Q: The target is peptidyl-tRNA hydrolase: MHREVGPAFRVVRKMAASGAEPQVLVQYLVLRKDLSQAPFSWPAGALIAQACHAATAALHTYRDHPHTAAYLQELGRMRKVVLEAPDETTLKELAETLQQKNIDHMLWLEQPENITTCIALRPYPKEEVGQYLKKFRLFK

The starting antibody Fv, numbered sequentially along each chain, is: VH: EVQLVQSGAEVKKPGASVKVSCKASGYDITLHKMYWVRQAPGQGLEWIGEIFQLEDYRNFNEKFKSRATLTVDTSTSTAYLELSSLRSEDTAVYYCARRSGGHYWGQGTLVTVSS VL: DIQMTQSPSSLSASVGDRVTITCKASQNVNNLLAWFQQKPGKAPKGLIYSATYLQSGVPSRFSGSGSGTDFTLTISSLQPEDFATYYCQQGNDPPYTFGQGTKVEIK

Modelled complex:
Amino acid sequence: MHREVGPAFRVVRKMAASGAEPQVLVQYLVLRKDLSQAPFSWPAGALIAQACHAATAALHTYRDHPHTAAYLQELGRMRKVVLEAPDETTLKELAETLQQKNIDHMLWLEQPENITTCIALRPYPKEEVGQYLKKFRLFK
Amino acid sequence: EVQLVQSGAEVKKPGASVKVSCKASGYDITLHKMYWVRQAPGQGLEWIGEIFQLEDYRNFNEKFKSRATLTVDTSTSTAYLELSSLRSEDTAVYYCARRSGGHYWGQGTLVTVSS
Amino acid sequence: DIQMTQSPSSLSASVGDRVTITCKASQNVNNLLAWFQQKPGKAPKGLIYSATYLQSGVPSRFSGSGSGTDFTLTISSLQPEDFATYYCQQGNDPPYTFGQGTKVEIK
């Protein structure tokens, strides 16, 4: 029973057979942890919205990249990892590194506060971007 | 469709400045990195620098860092390269290019520096 | 600066030939390698990005392979419009340097 039974969201092994090995694609996000703490004290829903904004913006902006297209072909298998940055300075430093290494991302600027809140990468294989993200922990 | 249209050819004297424009259409200029490249007559390609307006990010080849300025006017969807203290070695065709999901190039702007 | 070395510097070929151009980086550039075609008096035209992805509108006879430091552009069956100079460029570390070019001439 190799596989595949069940709901429409499950599998997609068939698409990976077209001449390339399957890659596990992940959309990484880095969300400011300090927004949940004093003095900001944003409620959980506001933080979740920031991640949603950034993720959506990254998928749309880079929609023509083959990794983004492949990621979206398998909606039931999308993977996201949300990491935390302690503050805006750390988030902006990451954005600069990603620019210098040509890693496709979106840095979300929240209005009316005019502060950056979240970075979302487009979908990538972990091995292509892990070195830039390894110092960040899962958002808790 | 993505298009980059550059300003016309320029002739300058040594010590002057030049400002080359690059008008983008078919996309939001603030959401994609733009870079500048030059090609001296009969020579290869040389990266000058890049700008990503959304993040207020600029980076330059050290060779040009003291003389090059990169800006974007979002109201006109136009990027600019300004190069100061021109020398005869700066004679080249200057290109703007968009880097995202492929590479799109402007038609080039010849800048000739002669006394 | 990362040095990008193309081989050969020039070649002569006939219509229908398979053409292979290599590009070697002096250090790891991951898959951040692009290939461009340039004809005299024209802007460069993107062919391949991220080492292996064919840019929209580019004929399928063009392909790219490689990662790390060794990259290859292949034209499976050379056509008259393919006589041009080809450049690679790394996008991994600024300054984003180009190879010196490979001129493909008609034999």

A: All structures and binding changes here are computed, with no measurement to confirm them.

Q: What does VL L32Y do? Leu32 only grazes target Lys101 and Asn102.

A: Computed binding goes down, so the start remains the reference, the best design so far. The tyrosine reaches target Ile103, but its ring may be too bulky here.

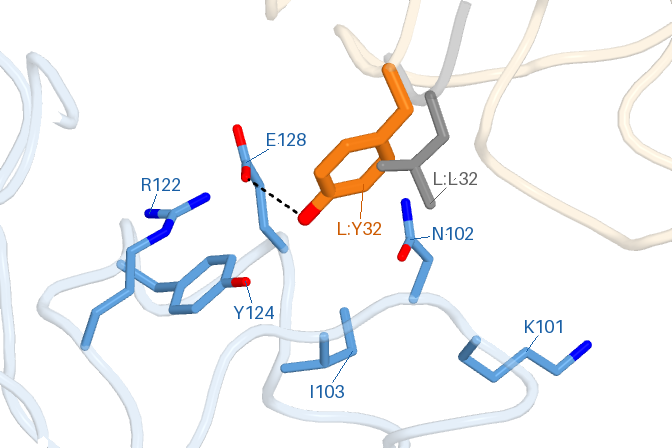
VL L32Y, old side chain gray and new orange, with target Lys101, Asn102, Ile103 and Glu128 in blue. Here and below, any dashes link polar atoms that lie close in one sampled model; the discussion ignores those that don't recur across predictions.

Q: And VL P94T? Pro94 rests against target Gln100.

A: It ranks lower and is dropped. Threonine finds no lasting contact, so losing the fit against Gln100 is the likely cost.

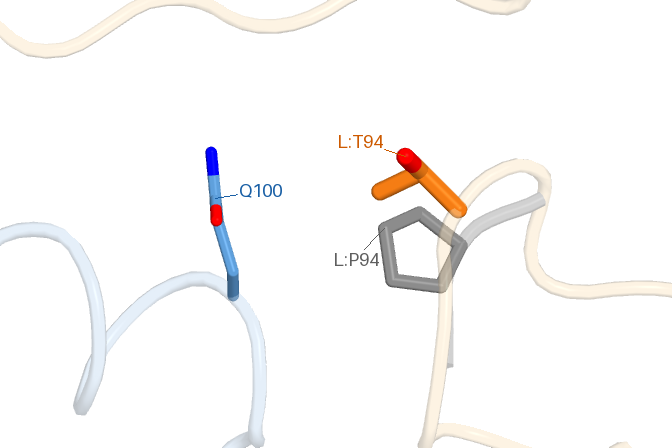
VL P94T with target Gln100.

Q: VL Asn92 brushes target Gln100 and Lys101. How does N92Y fare?

A: The predicted effect is positive, and this becomes the reference. Tyr92 hydrogen-bonds to target Lys101 through its own backbone, so the ring may help by positioning the loop.

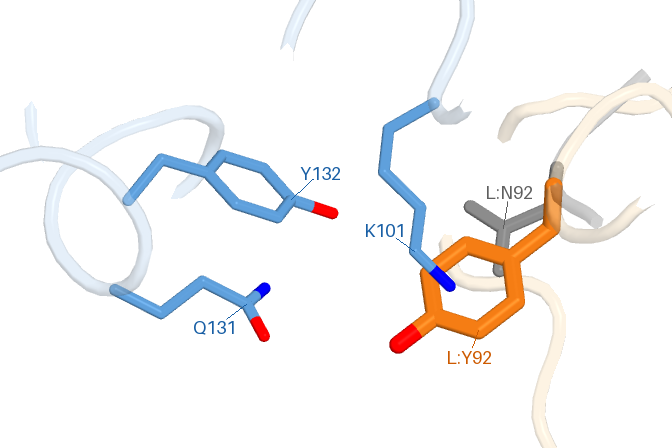
VL N92Y with target Lys101, Gln131 and Tyr132.

Q: What about VL Y49G+Y92Q? Framework Tyr49 lies against target Pro66, and Tyr92 has that backbone bond.

A: The calculation strongly disfavors the pair, and the reference stays. Gly49 loses the contact, while Gln92 hydrogen-bonds to target Tyr132. New packing elsewhere, on target Thr61, Tyr62 and Asn102, does not compensate. Removing either aromatic ring could be responsible.

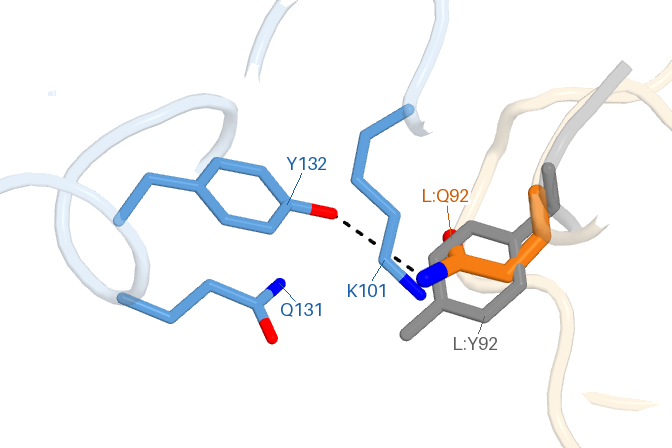
VL Y92Q with target Lys101, Gln131 and Tyr132.

Q: VL Y49A+G91Y changes the same framework residue, plus a glycine whose backbone bonds to target Asn102. What happens?

A: Computed binding falls, so neither is kept. Tyr91 retains the bond and leans on Asn102, but VH Arg99 stops packing there, and Ala49 cannot reach target Pro66. Crowding, the missing framework ring or both may be at fault.

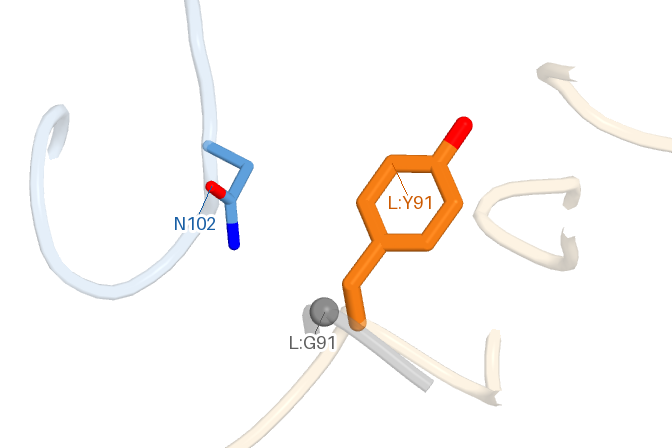
VL G91Y with target Asn102.

Q: VL L32Y returns, now alongside VL Tyr92, with Leu32 still skimming target Lys101 and Asn102. What is the result?

A: It again ranks lower and is discarded. Tyr32 touches target Ile103 and hydrogen-bonds to the backbone of target Glu128. An added bond evidently need not improve the overall fit.

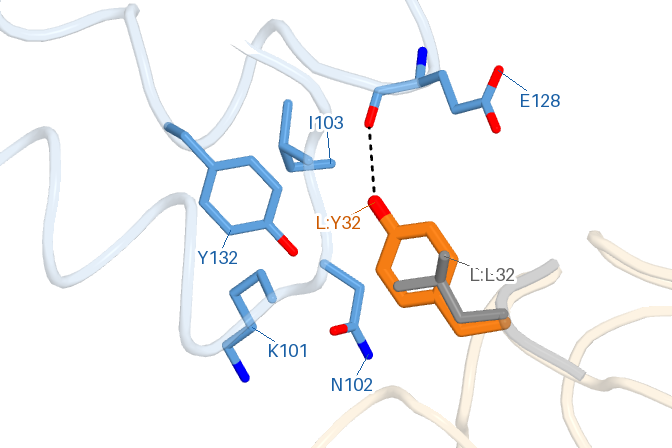
VL L32Y with target Lys101, Asn102, Ile103 and Glu128.

Q: And VH Y57T + VL G91T? Tyr57 spans Glu96, Gln99 and Gln100 on a target helix, and Gly91 bonds to target Asn102.

A: This ranks far lower and is set aside. The binder cannot be placed reliably, so new contacts are unknown. Plausibly threonine covers too little of the helix, or strains the loop where glycine sits.

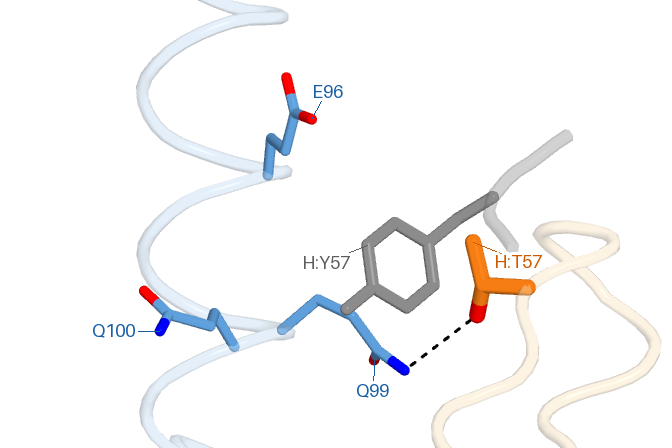
VH Y57T with target Glu96, Gln99 and Gln100.

Q: What comes of VH F52L + VL Y96R? Phe52 contacts target Gln99, and Tyr96 hydrogen-bonds to the backbone of target Gln100.

A: Computed binding goes up sharply, and both swaps enter the reference. Leu52 still meets Gln99, while Arg96 bonds to the backbones of both glutamines. Arginine offers several hydrogen-bond donors and a positive charge, which may suit carbonyls near this helix's end.

VH Tyr35 and VL Leu32 also engage target Asn102, and VH Leu54 meets target Met106, though VL Tyr53 loses its packing against target His67. Neither swap can take the credit alone.

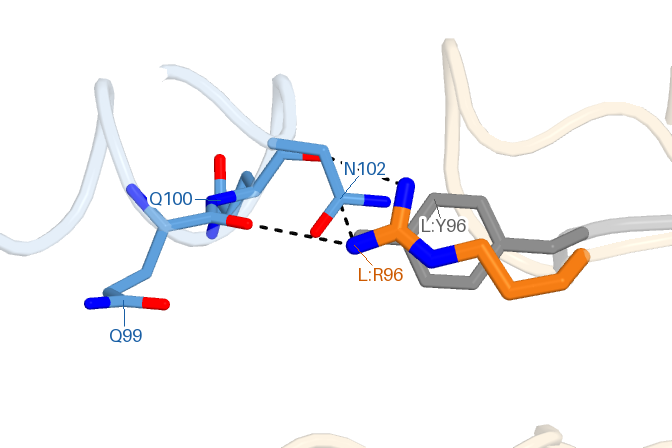
VL Y96R with target Gln99, Gln100 and Asn102.

Q: VL Tyr92 now lies against target Lys101, and VL Pro94 against target Gln100. What does Y92N+P94V do?

A: The ranking hardly moves, and the reference holds. Asn92 makes only glancing contact, Val94 covers Gln100, and VH Tyr57 slips off that glutamine. Either Tyr92 matters less in this setting or valine offsets its loss.

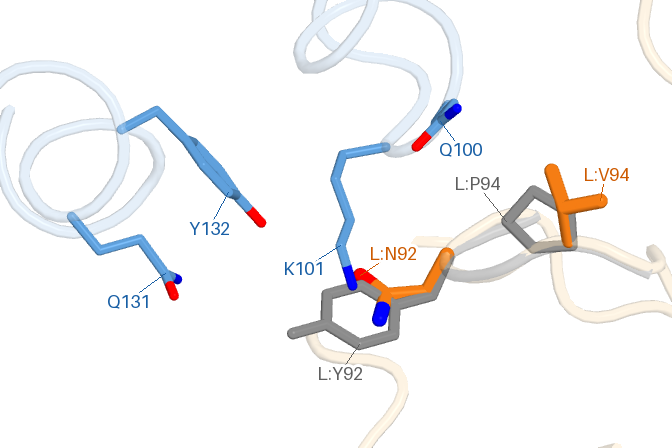
VL Y92N+P94V with target Gln100, Lys101, Gln131 and Tyr132.

Q: How about VH Y35P+R99Y? Tyr35 hydrogen-bonds to target Asn102, while Arg99 touches it and forms a salt bridge with target Asp104.

A: The pair is predicted to destabilize the complex and is not kept. Tyr99 still touches Asn102, but the hydrogen bond and salt bridge vanish, as does VH Leu54's contact with target Met106. Those losses probably matter, and proline may also distort the backbone.

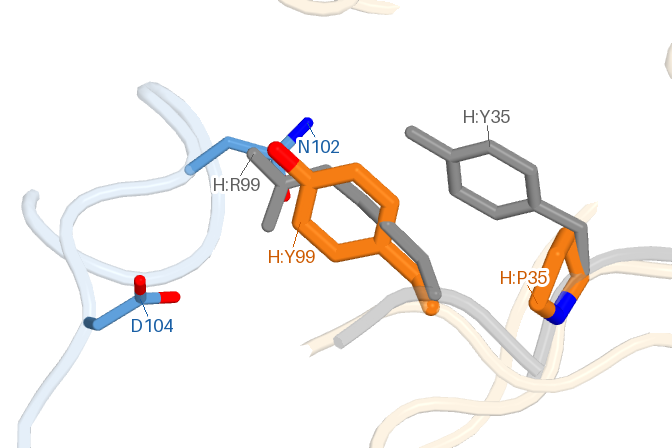
VH Y35P+R99Y with target Asn102 and Asp104.

Q: And VH E55Q + VL Y92F? Glu55 hydrogen-bonds to target Gln99 and His105 and touches target Leu107; Tyr92 meets target Lys101.

A: Computed binding is about level, leaving the reference in place. Both replacements preserve those contacts, suggesting that neither the glutamate's charge nor the tyrosine's hydroxyl is essential.

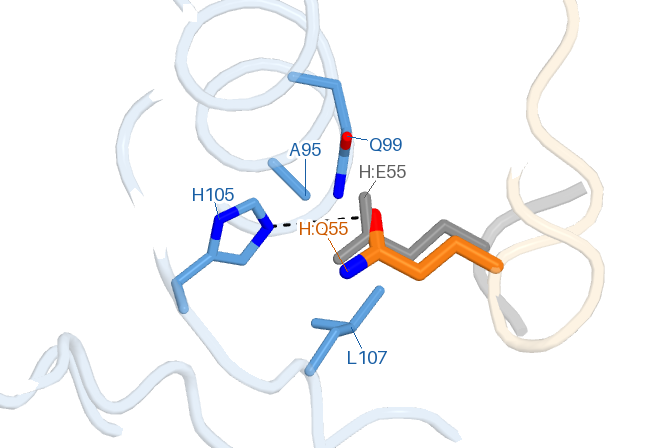
VH E55Q with target Ala95, Gln99, His105 and Leu107.

Q: In VH L54R + VL T52L, Leu54 starts against target Met106 and Thr52 has no regular partner. How does this round go?

A: It ranks about the same and is not adopted. Arg54 keeps the Met106 contact, perhaps through its hydrocarbon stem, while VL Leu52 merely grazes target Arg13 and Lys14.

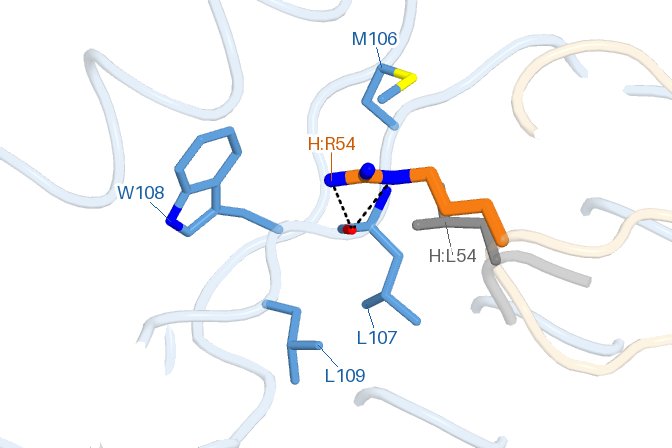
VH L54R with target Met106, Leu107, Trp108 and Leu109.

Q: What of VH Q53P + VL L32K? Gln53 makes no lasting contact, and Leu32 sits against target Asn102.

A: The predicted effect is neutral, so the reference stands. Pro53 stays unengaged, while Lys32 bonds to Asn102's backbone and forms a salt bridge with target Glu128. The cost of stripping water from these charges may cancel the gain.

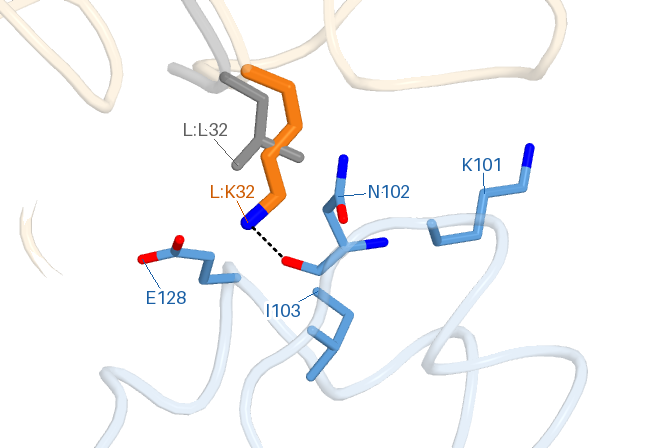
VL L32K with target Lys101, Asn102, Ile103 and Glu128.

Q: VL Tyr49 now only skirts target Asp64, His65 and Pro66. What does Y49F do?

A: The calculation has no real preference, and tyrosine stays. Phe49 settles against Pro66, so the hydroxyl appears dispensable.

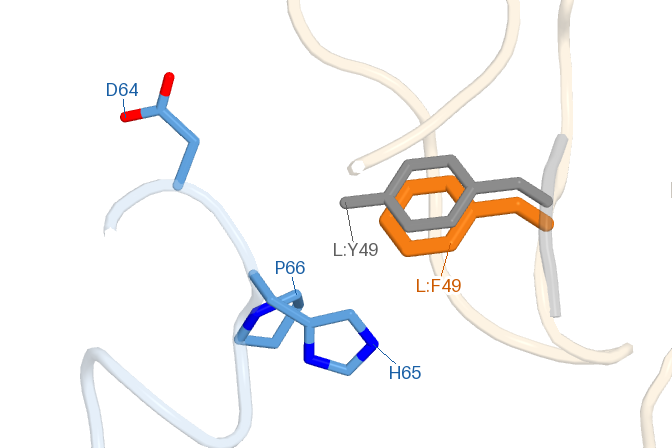
VL Y49F with target Asp64, His65 and Pro66.

Q: And VL T52A, where threonine has no consistent target contact?

A: Computed binding is essentially unchanged, and so the reference remains. Alanine makes no contact either, as expected for a peripheral position.

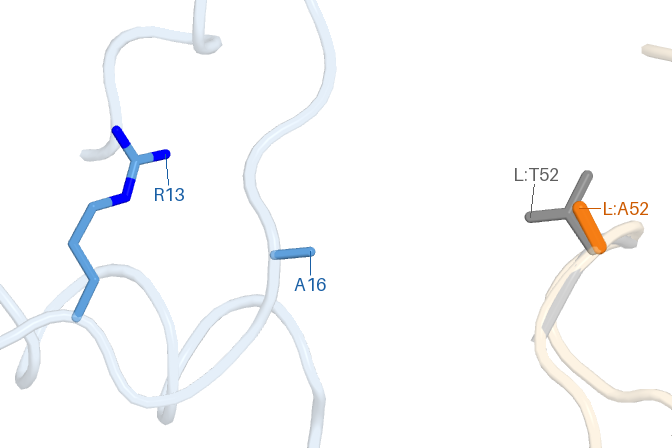
VL T52A with target Arg13 and Ala16.

Q: What happens with VH L31D + VL Y49L? Leu31 lightly contacts target Thr61, Tyr62 and Met106, and Tyr49 borders target Asp64 through Pro66.

A: The predicted effect is strongly negative, and both are rejected. Asp31 keeps the faint contacts, Leu49 has none, and the binder shifts. VH Leu54 loses target Met106, and VH Arg99 loses its packing on target Asn102 and its salt bridge. A charge near nonpolar groups, or the missing ring, could drive the shift.

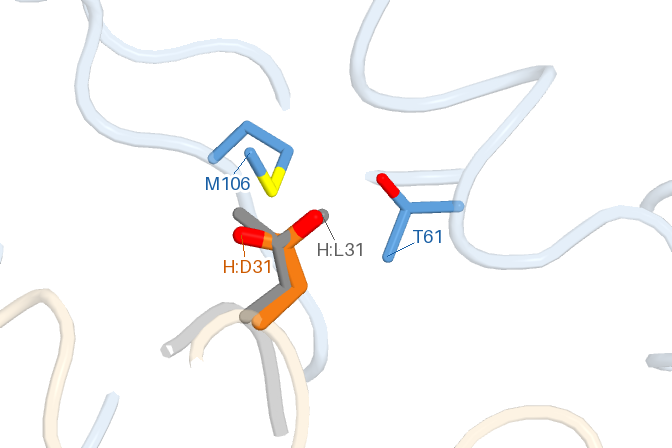
VH L31D with target Thr61 and Met106.

Q: Which design comes out best overall?

A: The one carrying VH F52L and VL N92Y+Y96R ranks far above the start, with a confidently predicted interface: VH: EVQLVQSGAEVKKPGASVKVSCKASGYDITLHKMYWVRQAPGQGLEWIGEILQLEDYRNFNEKFKSRATLTVDTSTSTAYLELSSLRSEDTAVYYCARRSGGHYWGQGTLVTVSS VL: DIQMTQSPSSLSASVGDRVTITCKASQNVNNLLAWFQQKPGKAPKGLIYSATYLQSGVPSRFSGSGSGTDFTLTISSLQPEDFATYYCQQGYDPPRTFGQGTKVEIK

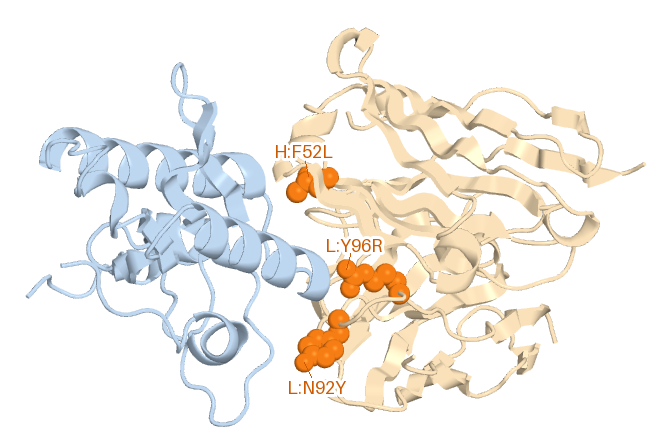
The final complex, target pale blue and binder pale orange, with side chains that differ from the start as orange spheres.

Q: What does this target want from a binder?

A: The predictions favor hydrogen bonds around target Gln99 through Asn102, supplied by VH Lys33, Tyr35 and Glu55, VL Arg96 and the VL Gly91 backbone. The largest computed gain pairs that arginine with leucine at VH 52. Around this polar center, aromatic or nonpolar side chains provide packing: VH Leu54 and Tyr57, and VL Leu32, Tyr92 and Pro94. Complementary charges link VH Arg99 to target Asp104 and VL Asp93 to target Lys101.

The calculation disfavors tyrosine at VL 32 and threonine at VL 94. Less certainly, because the swaps come in pairs, it argues against removing the rings at VL 49 or VH 57, enlarging VL Gly91, replacing VH Tyr35 and Arg99, or putting aspartate at VH 31.